Shaping a nanobody against a short-chain dehydrogenase/reductase

A site that mixes greasy side chains with charged and polar groups poses a chemical problem: a binder gains by covering nonpolar surface, but pays for taking water away from polar atoms. This site, on a short-chain dehydrogenase/reductase family oxidoreductase from Yersiniaceae, spread such a mixture across helices and loops. All structures and binding effects described here were computed, and none was measured in an experiment.

Target sequence: MSQSTQHKPVALITGASTGIGAVYADRLAKRGYDLILVARNAKRMENVAQPLREAGTQVEIIAADLTEHNDLLRVEDFIRRHPEITLLVNNAGSTTPGGFGSTDVESIDHLIRLNVTSVARLSRVALDGLLKHKDGAIINISSVMAFAPELNKAVYTASKSFVLTFSQTLQSELEQQGLYVQAVLPAATRTEIWDHAGQNIDDLQGVMEVADLVDAALVGFDRKEKVTIPPLQDEKLWTDHEATRIGLLTNFAHSTPGARYTR

Starting nanobody: QVQLQESGGGLVQAGGSLRLSCAASGSTSNIISTDWDRQAPGKQRELVATIYVNGSTKYADSVKGRFTISRDNAKNTVYLQMNSLKPEDTAVYYCNALELFEGFASRTYWGQGTQVTVSS

Residues are numbered sequentially along each chain, without an antibody numbering scheme. Each variant was made from, and compared with, the best design up to that point, called the parent.

The first variant put valine in place of the binder's Ile31 and phenylalanine in place of Ile32, both in CDR1. Predicted affinity rose sharply, and this became the parent. Position 31 made no consistent contact either way, and Phe32 only grazed target Glu150, against which isoleucine had rested. In CDR3, Arg107 gained contact with target Leu204. These small shifts did not explain so large a gain.

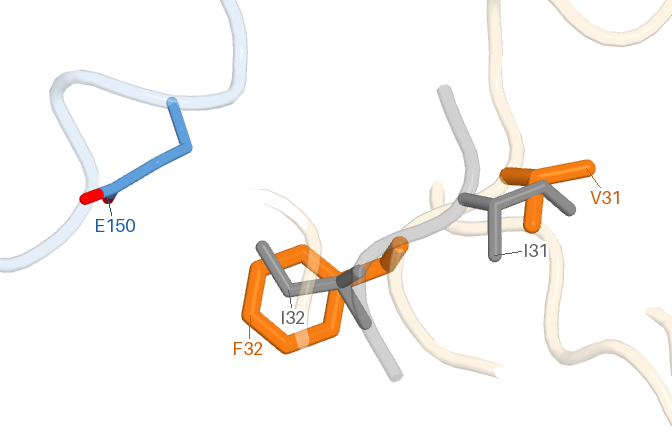
The Ile31-to-valine and Ile32-to-phenylalanine swaps, with old side chains gray, new ones orange and target Glu150 blue. Each close-up shows one of several predicted models, with close polar atoms joined by dashes; the description keeps to bonds found in a majority of the models.

With tryptophan in place of Ala105 and tyrosine in place of Arg107, both in CDR3, predicted affinity fell. Alanine had touched target Trp194 and Leu204; tryptophan kept Leu204 but traded Trp194 for Ile193, His196 and Gln199. Tyr107 only skimmed the target, and binder Phe101 lost its contact with Leu204. The added rings may have disturbed the loop's fit around that leucine.

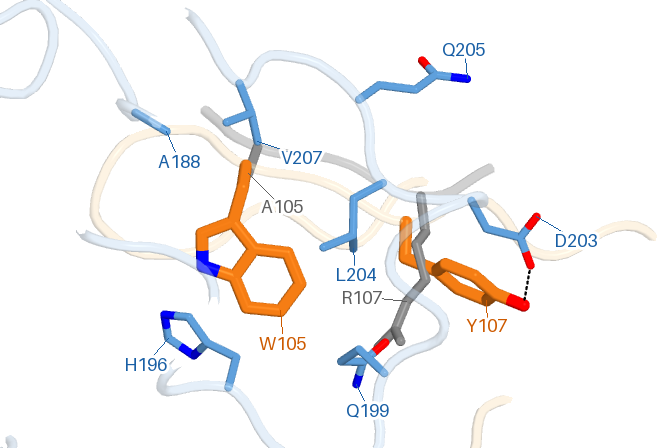
Tryptophan at 105 and tyrosine at 107, with target residues including His196, Gln199 and Leu204.

Methionine in place of Phe104, in CDR3, raised predicted affinity and was carried forward. The ring had lain against target Val144, Met145, Ala148 and Leu151, whereas methionine met only Val144 and Leu151. Binder Ala105 also lost target Trp194. Since contacts were lost, the gain may have come from a flexible chain settling more comfortably into this nonpolar patch.

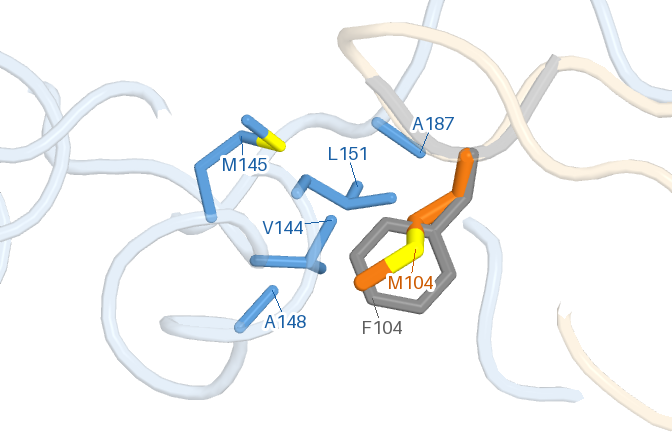
Methionine in place of Phe104, with target Val144, Met145, Ala148 and Leu151.

Tyrosine in place of Phe101, also in CDR3, left predicted affinity about level, and the parent stayed. Both rings rested on target Leu204, so the hydroxyl apparently added little.

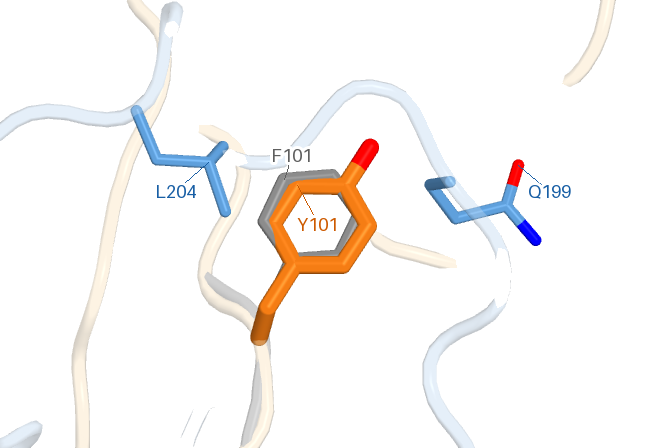
Tyrosine in place of Phe101, with target Gln199 and Leu204.

Tyrosine in place of Phe32 lowered predicted affinity. The faint contact with target Glu150 disappeared, though so slight a loss hardly explained why a hydroxyl was unwelcome here.

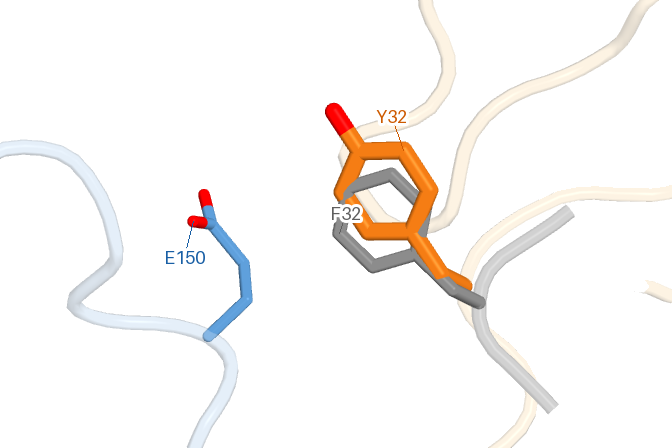
Tyrosine in place of Phe32, with target Glu150.

With threonine in place of Ala105, predicted affinity held roughly steady, and the swap was not kept. Threonine touched target Leu204 as alanine had, and binder Glu102 gained packing against target Lys153. There seemed to be room for a small branched side chain, but no reward for it.

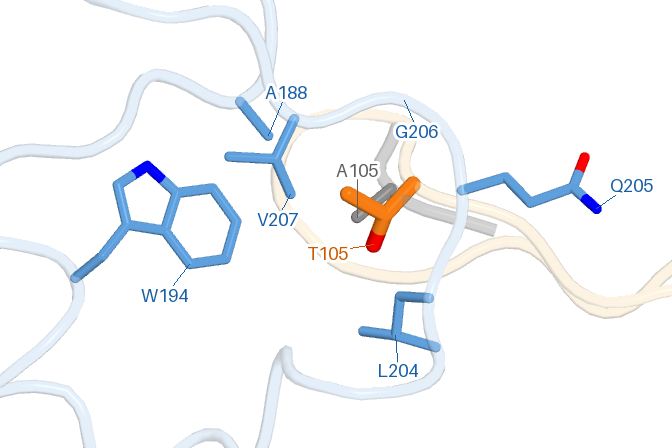
Threonine in place of Ala105, with target Trp194, Leu204 and Gln205.

Phenylalanine in place of Ala105, together with leucine in place of Ser106, made predicted affinity fall steeply. In the parent, alanine lay against target Leu204 and the serine backbone hydrogen-bonded to that of target Gln205. The variant could not be placed reliably on the target. Crowding near that backbone pairing was a possible cause, but neither swap could be singled out.

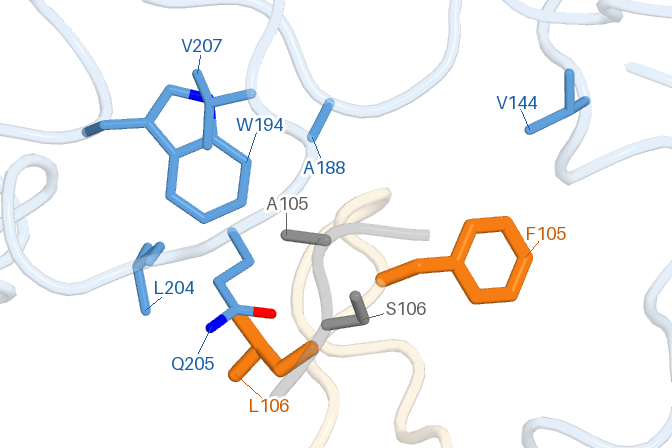
Phenylalanine at 105 and leucine at 106, with target Trp194, Leu204 and Gln205.

Another variant had tyrosine in place of Asn54, in CDR2, and methionine in place of Phe101. Its predicted affinity fell. Tyrosine pressed on target Glu150, which asparagine had only brushed, and methionine kept the contact with target Leu204. Binder Arg107 even gained a salt bridge to target Asp203, but binder Met104 lost target Leu151. That nonpolar contact may have been worth more than the additions.

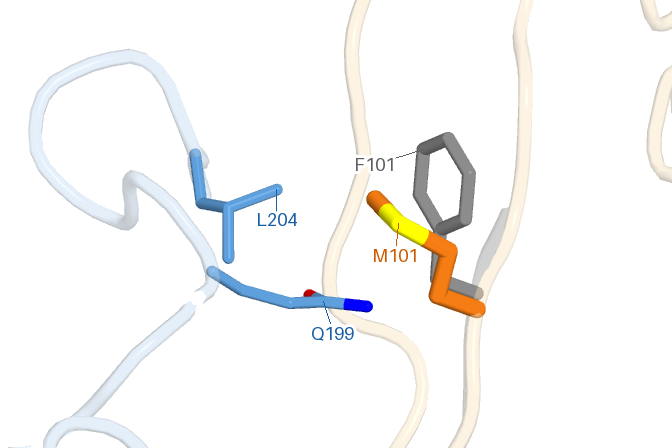
Methionine in place of Phe101, with target Gln199 and Leu204.

Lysine in place of Arg107 made little difference to predicted affinity, so arginine stayed. Lysine preserved the contact with target Leu204, reached Asp203 and hydrogen-bonded to Gln199, while binder Phe101 and Ala105 also gained contacts. A new hydrogen bond often just replaces one to water, which may partly explain the flat result.

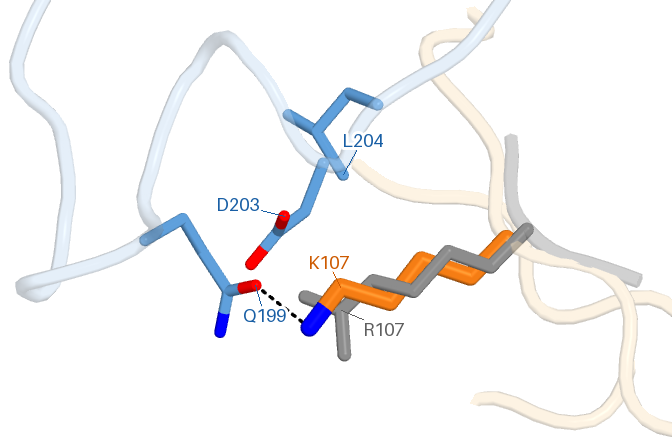
Lysine in place of Arg107, with target Gln199, Asp203 and Leu204.

With isoleucine back in place of Phe32 and asparagine in place of Phe101, predicted affinity dropped sharply. Ile32 lightly touched target Glu150 and Leu151. Asn101 made only glancing contacts where the ring had sat on target Leu204, and added packing by binder Leu100 and Met104 did not compensate. The loss of either ring, or both, could have been responsible.

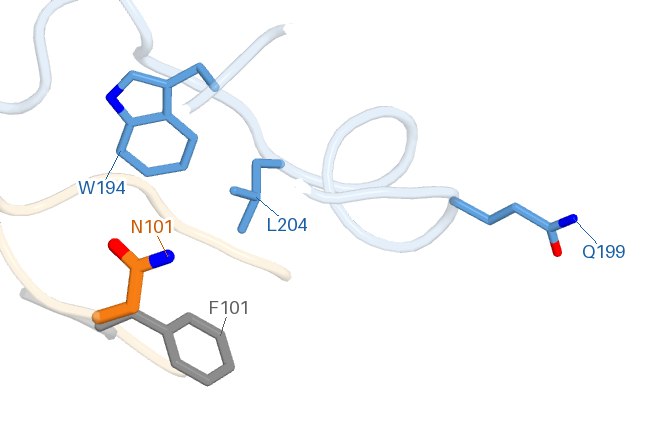
Asparagine in place of Phe101, with target Trp194, Gln199 and Leu204.

Leucine in place of both Asn54 and Arg107 brought a large fall in predicted affinity. Leu54 made fuller contact with target Glu150, and Leu107 still met target Leu204, so no lost contact accounted for it. Greasy side chains may have been costly beside the target's acidic Glu150 and Asp203.

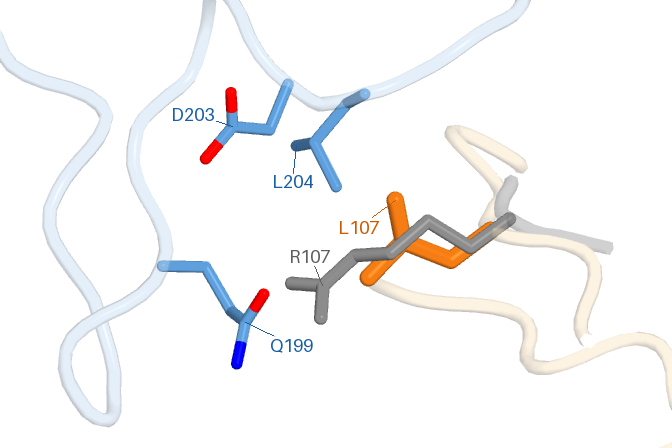
Leucine in place of Arg107, with target Gln199, Asp203 and Leu204.

Valine in place of Ser106, with lysine in place of Arg107, lowered predicted affinity. Valine retained the backbone bond to target Gln205 and added packing against it, while lysine made the same contacts as when tried alone. Because lysine had then been neutral, valine was the likelier cause, perhaps through its branching or its lack of a polar group.

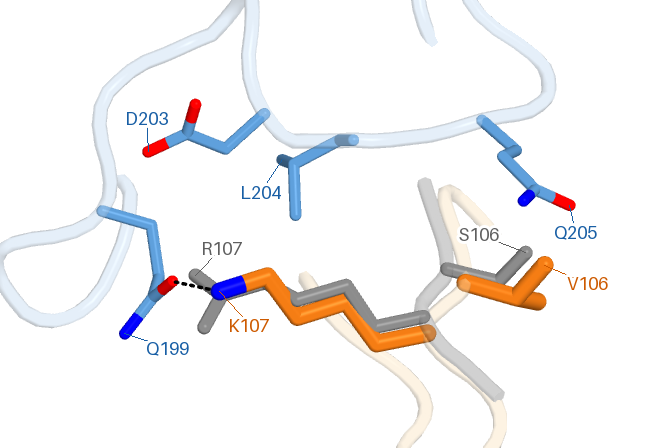
Valine at 106 and lysine at 107, with target Gln199, Asp203, Leu204 and Gln205.

Serine in place of Asn54 and valine in place of Gly103, in CDR3, sent predicted affinity far down. Asparagine had scarcely reached target Glu150, whereas glycine had formed a backbone-to-backbone hydrogen bond with target Ala188. No dependable bound structure emerged for the variant. That close backbone approach may have left no room for valine, although the swaps were not separated.

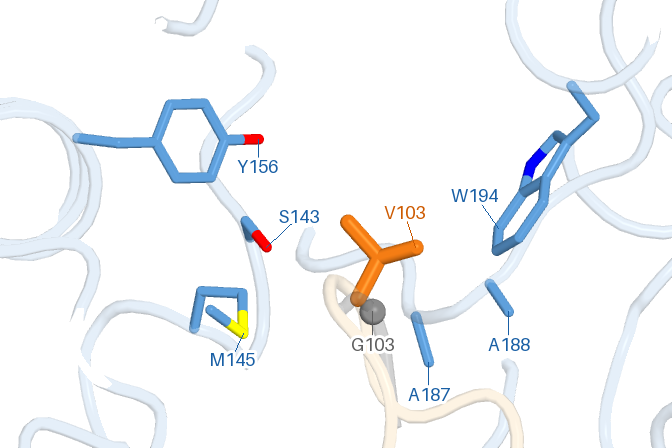
Valine in place of Gly103, with target Met145, Tyr156, Ala188 and Trp194.

With phenylalanine in place of Glu102 and asparagine in place of Ser106, both in CDR3, predicted affinity rose, and both swaps were kept. Glutamate had made a hydrogen bond to target Thr95 and a salt bridge to Lys153. The ring instead nestled among target Thr95, Met145, Lys153, Tyr156 and Trp194. Asn106 kept the backbone pairing with target Gln205, lay against that residue and added a hydrogen bond to its backbone. Filling a partly aromatic pocket may have outweighed the lost salt bridge, but either swap could have supplied the gain.

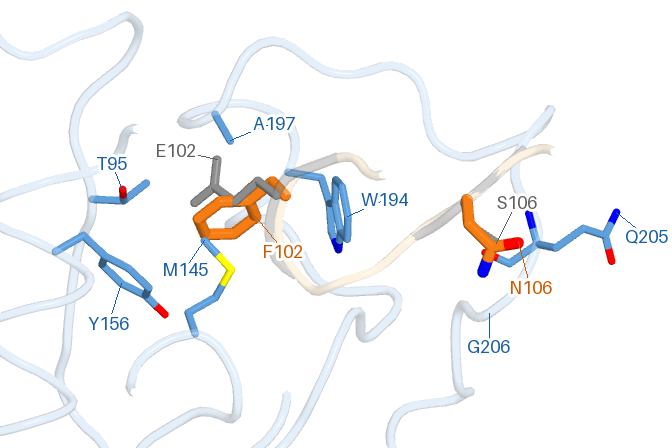
Phenylalanine at 102 and asparagine at 106, with target Thr95, Met145, Tyr156, Trp194 and Gln205.

That variant was the best overall, carrying Val31, Phe32, Phe102, Met104 and Asn106. Its predicted affinity stood far above that of the starting nanobody, though confidence in its modelled interface was only moderate.

Final nanobody: QVQLQESGGGLVQAGGSLRLSCAASGSTSNVFSTDWDRQAPGKQRELVATIYVNGSTKYADSVKGRFTISRDNAKNTVYLQMNSLKPEDTAVYYCNALELFFGMANRTYWGQGTQVTVSS

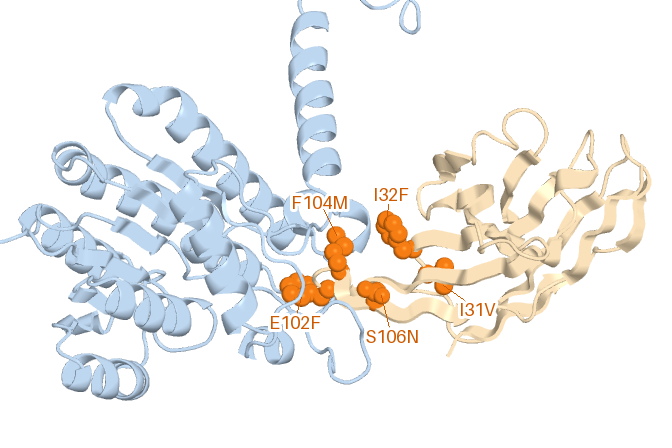
The whole final complex, with the target pale blue, the binder pale orange and side chains that differ from the start as orange spheres.

The predictions favored an interface carried by CDR3, with CDR2's Val53 resting on target Glu150. The preferred binder had an aromatic ring at 101 against target Leu204, methionine at 104 against target Val144 and Leu151, a small residue at 105 and a long, positively charged one at 107. Phenylalanine at 102, near target Tyr156 and Trp194, and asparagine at 106 were favored as a pair. Gly103 and position 106 supplied backbone bonds to target Ala188 and Gln205. In CDR1, Val31 with Phe32 was preferred for reasons the contacts left unclear.

The predictions disfavored tyrosine at 32. On the weaker evidence of paired swaps, they also argued against replacing Asn54 or Gly103, removing the ring at 101, placing a large ring at 105 or an aliphatic side chain at 106, and giving up the charge at 107. Extra contacts alone were a poor guide to predicted affinity.